# Design review of a minibinder against sulfur carrier protein ThiS

The target was sulfur carrier protein ThiS from Fusobacteriaceae.

Target sequence: MNIILNGEKYEISKDNITVEELLNELSVKWNIDLSGAVVLVNDEIVKKNNWKTEKIAEDYHLEVLSFVSGG

Starting binder, the first reference: SPNTRYIMTFLGEKPKEQPYKAVEVIRRVLLKLFGLPLDSPDLRVTYDPKTEVITIVVRLKSGKIDTLRARVTDEGAEVLNRDSELFRFLFLN

Folding the sequences together gives this model.
């Protein structure tokens, strides 16, 4: 399944993935804490309480902006 | 330092490689977060290539102008000031 993530084509290996499942995949892949992220799905904010239920489909547009602590 | 704060605007690319794309993502997300139209004059996000600093300027509902600055690094856009309302809203929620 292919989406547009932050303006770039991104391939997800699994169908019927939620926002939460995608963020977990990205967090592992890039070793970044995404628990505090702001997420847009098709130009609309998906609040954290809805990450578990918001489904992602083919050609969806996602924007992920993260605010992290590091060192 | 564990106290360093970053704005991460990309997954898989560092802001230093594409700073203007980082600006675009920040602006688009913040406009939606604040309920502002795409052409709003109340949010301005710019990049200075000499200093490598992204500057975020927002006109708050109070009418106050608030500014948050972040320097582009290999690790993300490092926040330079913590005295802004934007900083408190984005990082301390």

All structures and outcomes described here were computed predictions, and none was confirmed by experiment.

1. R5Q, in the binder's first strand, left predicted target engagement comparable to the reference. The arginine had rested against target S69 and hydrogen-bonded to it, whereas the glutamine made a backbone hydrogen bond with target G70. Backbone bonds from binder S1 and T4 disappeared, and the bond to target V68 passed from binder Y6 to I7. The strand appeared to have traded one pairing for another of similar worth, and the change was not kept.

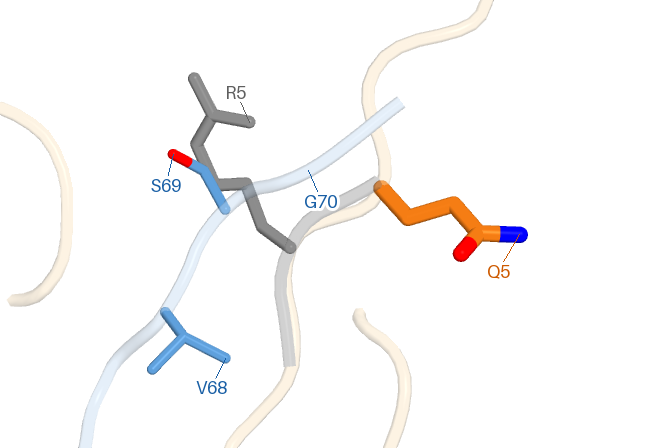
R5Q beside target V68, S69 and G70, with the old side chain gray, the new one orange and target residues blue. Dashes in these pictures mark polar contacts in a single prediction; a bond that most other predictions lack is treated as absent in the text.

2. The T9Q mutant, further along that strand, was predicted to bind more avidly than the reference. The threonine had touched target L65 and made a backbone hydrogen bond to target N6. The glutamine instead lay against target I32 and V68 and paired its backbone with target S66, a role previously held by binder M8. Binder R5 and I7 now paired with target G70 and V68, respectively, suggesting that the strand had slid by one residue. Since R5Q had shown part of this shift without benefit, the new seat of position 9 may have been what mattered. T9Q became the reference.

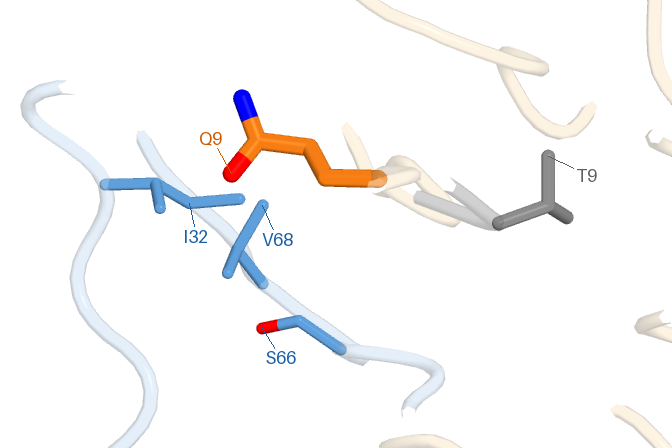
T9Q with target I32, S66 and V68, the old binder laid onto the new pose.

3. Modelling L33Y, in the binder's first helix, suggested poorer binding to the target. Both side chains met target V38 and I45, but with tyrosine present, binder V29 lost touch with target L40. The larger ring and its hydroxyl may have fitted this aliphatic patch less well and disturbed the neighbouring helical turn. Leucine was retained.

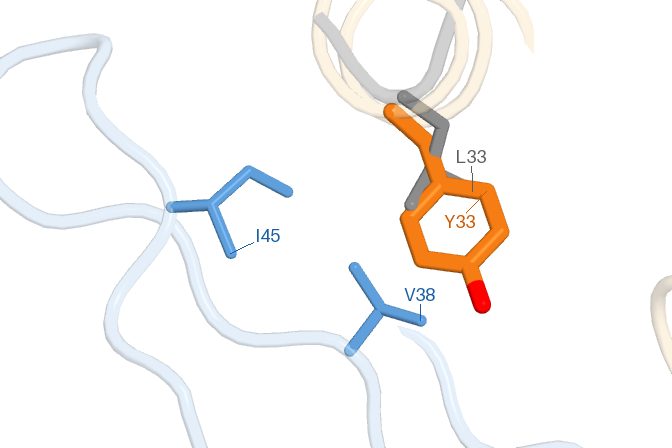
L33Y with target V38 and I45.

4. For Q9L, in the first strand, the binding prediction was a loss. Leucine gave up the glutamine's contacts with target I32, S66 and V68 and settled against target L65, as threonine had. Binder S1 and T4 recovered their original backbone bonds to target G71 and G70. Added hydrophobicity apparently did not compensate for a return to the earlier strand alignment, so Q9 stayed.

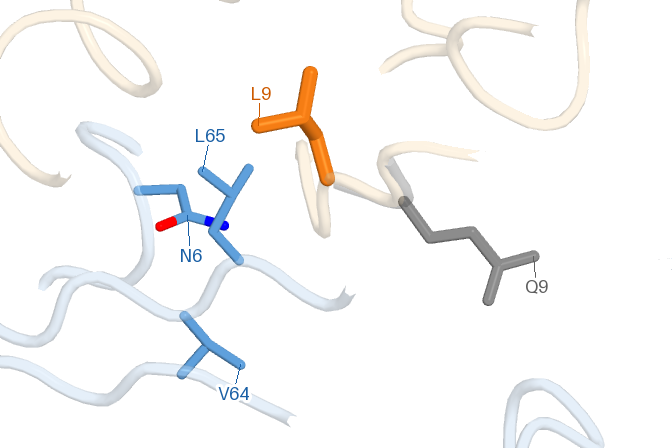
Q9L with target N6, V64 and L65, the old binder superimposed on the new pose.

5. After K21Y, in the first helix, the binder was expected to lose affinity relative to the reference. The lysine had lain alongside target E8 and formed a salt bridge with it, while the tyrosine found no lasting partner. A neutral ring could not replace that charge pairing, which probably explained the result. The change was dropped.

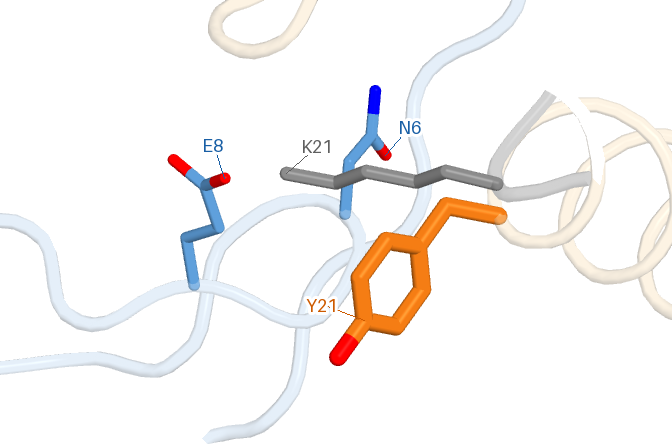
K21Y with target N6 and E8.

6. V29N, also in the first helix, sharply reduced predicted target engagement. The valine had sat in a hydrophobic patch formed by target V38, L40 and L65, of which asparagine reached only L65. Binder V25 also parted from target L65, and binder K32 from target I45. A polar amide was probably costly to bury there and seemed to loosen the helix on either side. Valine was kept.

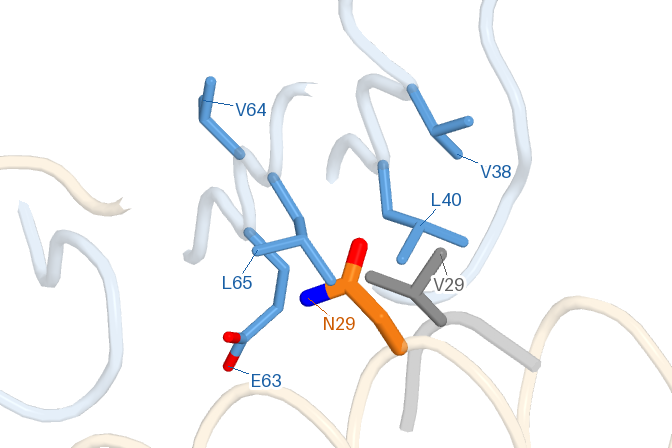
V29N with target V38, L40, E63, V64 and L65.

7. The I7L mutant, in the first strand, was predicted to bind about as well as the reference. Leucine preserved the backbone hydrogen bond with target V68 and added some packing against the same residue. This suggested that the position contributed mainly through its main chain, which the swap left intact. The reference was unchanged.

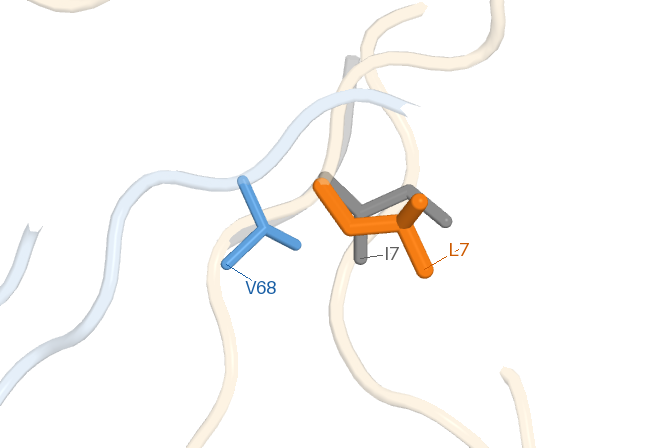
I7L with target V68.

8. Modelling L90E, in the binder's second helix, suggested much poorer binding. The leucine had leaned on the ring of target F67, whereas the glutamate held no stable contact with the target. A carboxylate is a poor partner for an aromatic face, and the size of the loss implied that nonpolar cover for F67 was important. L90 remained.

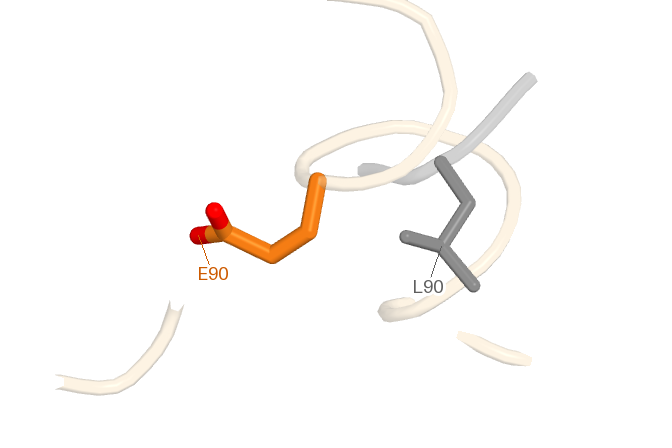
L90E with the old binder laid onto the new pose and no target residue near enough to draw.

9. For Q18S, in the loop before the first helix, the prediction was no change in binding. The glutamine had only grazed target E8, and the shorter serine made no persistent contact. Binder K21 stopped packing against target E8 but kept its salt bridge, consistent with charge being the more valuable part of that interaction. Serine was not adopted.

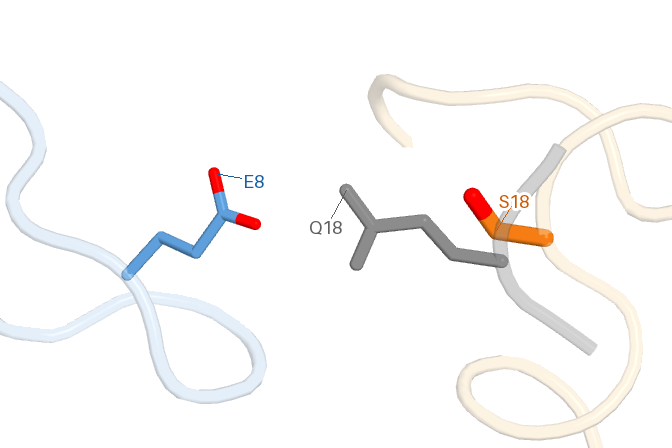
Q18S with target E8.

10. After T4I, in the binder's N-terminal loop, predicted affinity was on a par with the reference. The threonine had brushed target S69 and G70, and the isoleucine extended that faint contact to target G71. This small-residue tail probably offered little surface for a hydrophobic side chain to bury. The change was not carried forward.

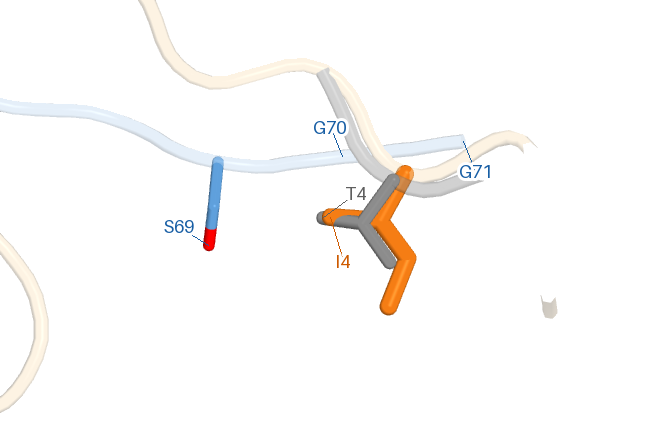
T4I with target S69, G70 and G71.

11. Y6F, in the first strand, gave modelled target engagement similar to the reference. Either ring rested on target S69, so the tyrosine hydroxyl appeared to add little at the interface. The reference kept Y6.

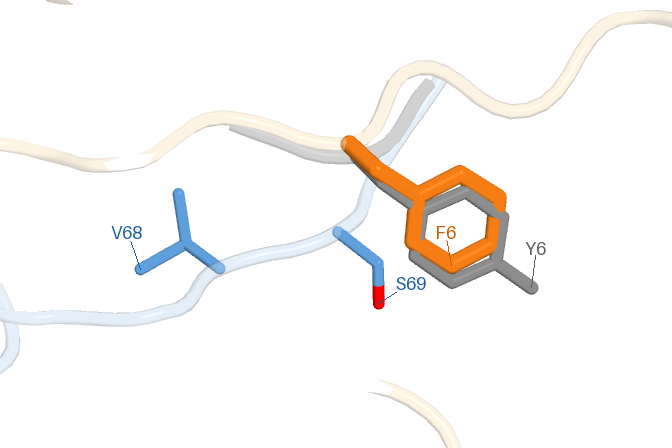
Y6F with target V68 and S69.

12. The G12W mutant, in the loop after the first strand, was expected to bind about as avidly as the reference. Glycine had scarcely reached target W30, while tryptophan lay against target N6, and binder E13 no longer sat near the like charge of target E8. Both differences looked helpful, so the contacts did not explain the flat result. Glycine stayed.

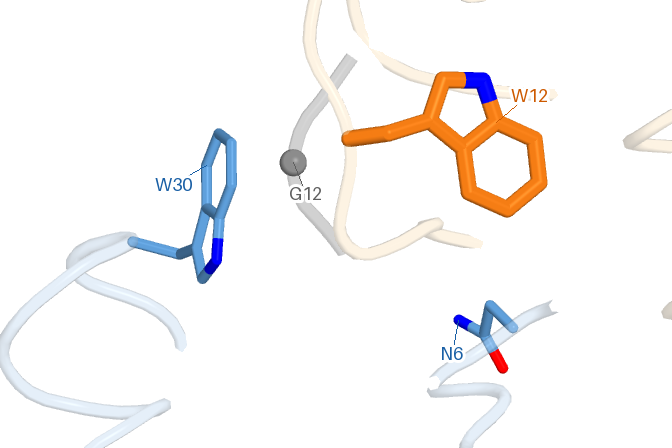
G12W with target N6 and W30.

13. Modelling T4V, back in the N-terminal loop, suggested unchanged binding. Valine, which has a methyl where threonine has a hydroxyl, made the same glancing contact with target S69 and G70. Together with T4I, this pointed to a peripheral position where polarity mattered little. T4 was retained.

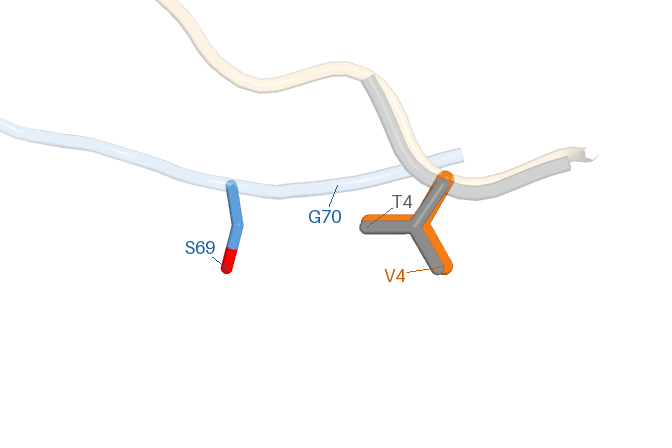
T4V with target S69 and G70.

14. For V29W, in the first helix, the binding prediction was a large loss. Tryptophan still touched target V38, L40 and L65 and also reached E63 and F67. However, binder K32 came away from target L40 and I45 and exchanged its hydrogen bond to the backbone of target D43 for a salt bridge, while binder R28 picked up target N6. The bulky indole seemed to unseat the helix, outweighing its own added contacts. The change was discarded.

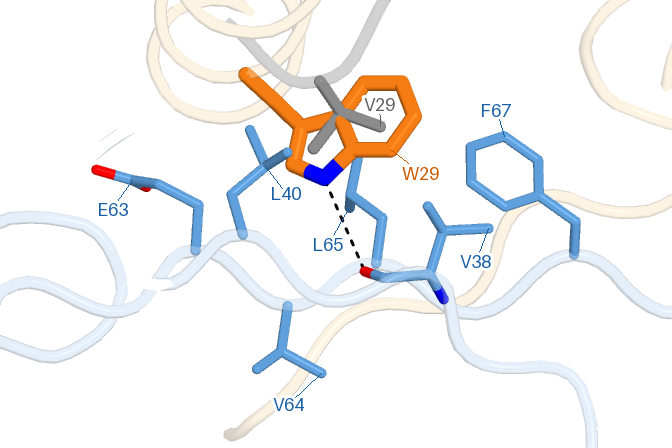
V29W with target V38, L40, E63, V64, L65 and F67.

15. After V29E, at the same helical position, predicted affinity fell far below the reference. Glutamate kept target L65 but lost V38 and L40, and it brought a negative charge close to target E63. Binder V25 lost its contacts with target N6 and L65, and new hydrogen bonds from binder Q9 and R28 evidently did not compensate. Repulsion probably compounded the loss of hydrophobic packing. With asparagine and tryptophan also faring badly, the site appeared to need a small nonpolar residue, and V29 stayed.

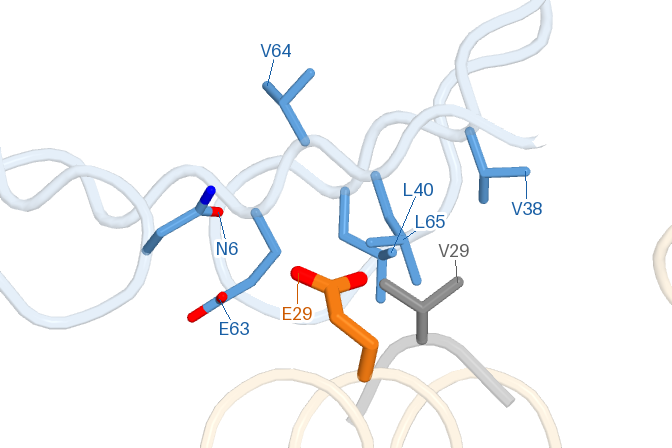
V29E with target N6, V38, L40, E63, V64 and L65.

16. I7W, in the first strand, left computed target engagement level with the reference. Tryptophan maintained the backbone bond to target V68 and spread across target V68, S69 and G70. As with I7L, extra side-chain contact brought no benefit, supporting a mainly backbone role for this position. Isoleucine was kept.

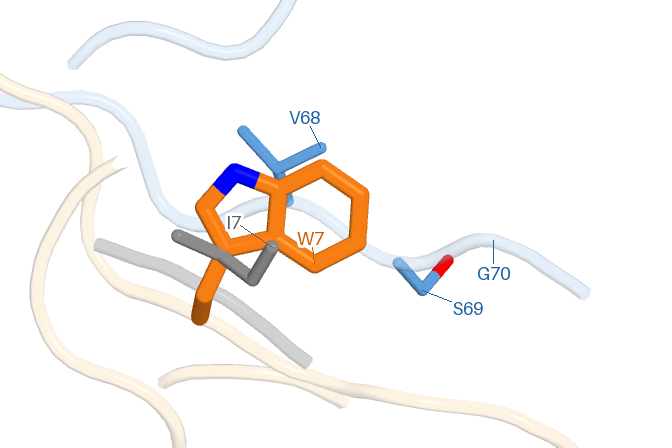
I7W with target V68, S69 and G70.

17. The K32R mutant, in the first helix, was predicted to bind about as well as the reference. Like lysine, arginine stretched over target L40, D43 and I45 and hydrogen-bonded to the D43 backbone, but it lacked the salt bridge to target E44. That bridge seemed dispensable when a long, positively charged side chain preserved the rest. K32 remained.

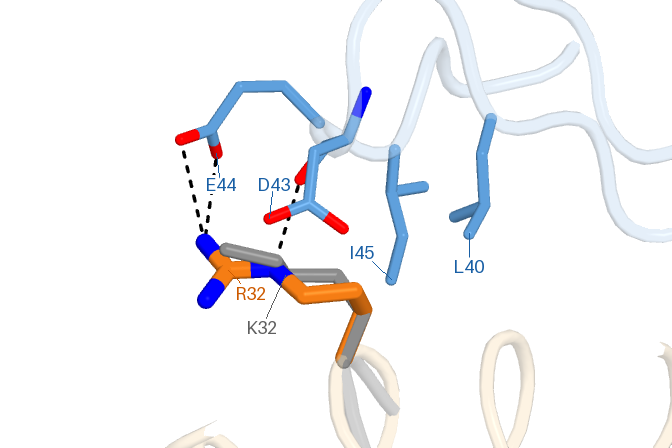
K32R with target L40, D43, E44 and I45.

18. Modelling L11P, in the loop just past the first strand, suggested better binding. Leucine had nestled among target L5, W30, L34 and V64. Proline exchanged target L5 for L26, kept the others and gained a backbone hydrogen bond to target N6. Elsewhere, binder F91 reached target V68, while binder V25 left target L65. The proline ring may have fixed the loop in a suitable shape while still filling the hydrophobic pocket. This mutant, which also carried T9Q, became the reference.

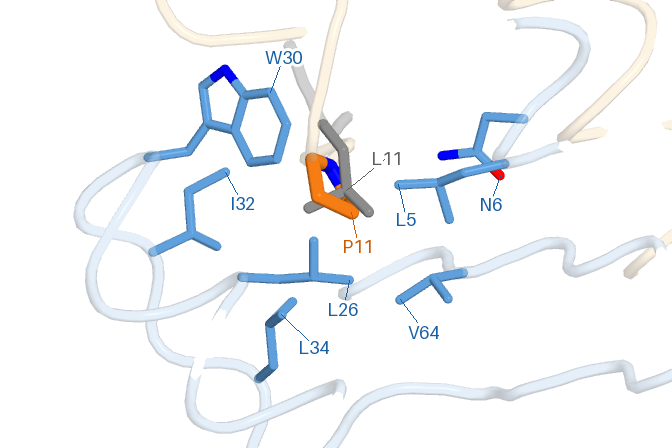
L11P with target L5, N6, L26, W30, I32, L34 and V64.

19. For V25F, in the first helix, the binding prediction was a large loss. Phenylalanine touched target N6 just as valine had, but binder K21 lost its packing against target E8, and binder V29 lost target L40. With contacts weakened one turn away in each direction, the ring had plausibly wedged the helix away from the target. Valine was retained.

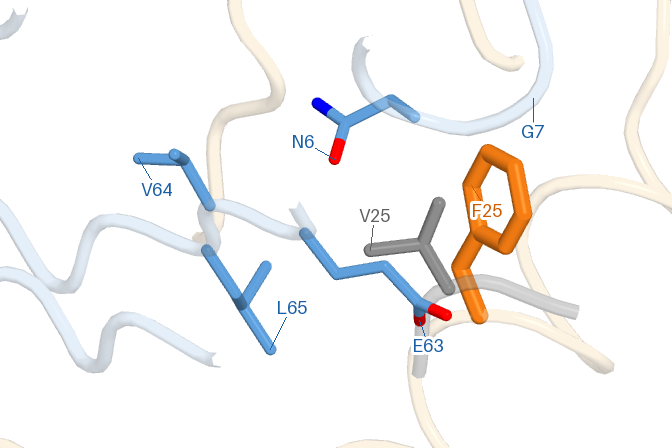
V25F with target N6, G7, E63, V64 and L65.

The best design overall was mutant 18, which combined T9Q and L11P. It had a confidently modelled interface and was predicted to bind far better than the start.

Final sequence: SPNTRYIMQFPGEKPKEQPYKAVEVIRRVLLKLFGLPLDSPDLRVTYDPKTEVITIVVRLKSGKIDTLRARVTDEGAEVLNRDSELFRFLFLN

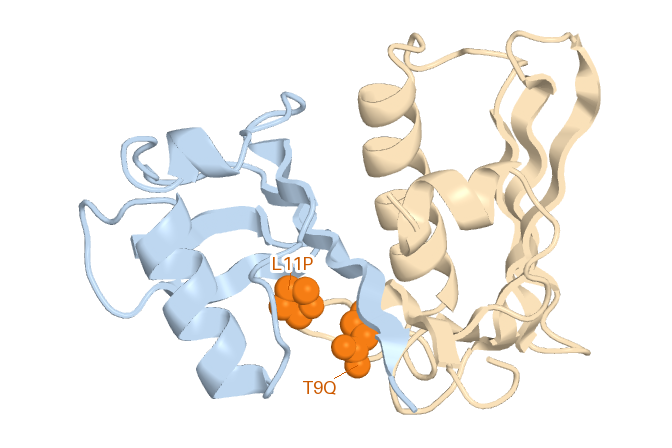
The whole final complex, with the target pale blue, the binder pale orange and side chains that differ from the start as orange spheres.

The predictions favored a binder whose first strand paired through positions 5, 7 and 9 with the backbone of target G70, V68 and S66. Glutamine at binder position 9 supported this alignment, whereas threonine and leucine did not. Just beyond the strand, proline at position 11 suited the pocket of target L26, W30, L34 and V64 better than leucine.

On the binder's helices, the predictions favored compact valines at 25 and 29 and leucine at 33, with the latter two covering the patch of target V38, L40, I45 and L65. They also favored nonpolar L90 against target F67 and a positive charge at 21 facing target E8, while lysine or arginine served at 32. The changes tried at binder positions 4 to 7, 12 and 18 made little difference. The features to avoid were aromatic bulk at 25, 29 or 33, a polar or acidic residue at 29, an acidic one at 90, and loss of the charge at 21.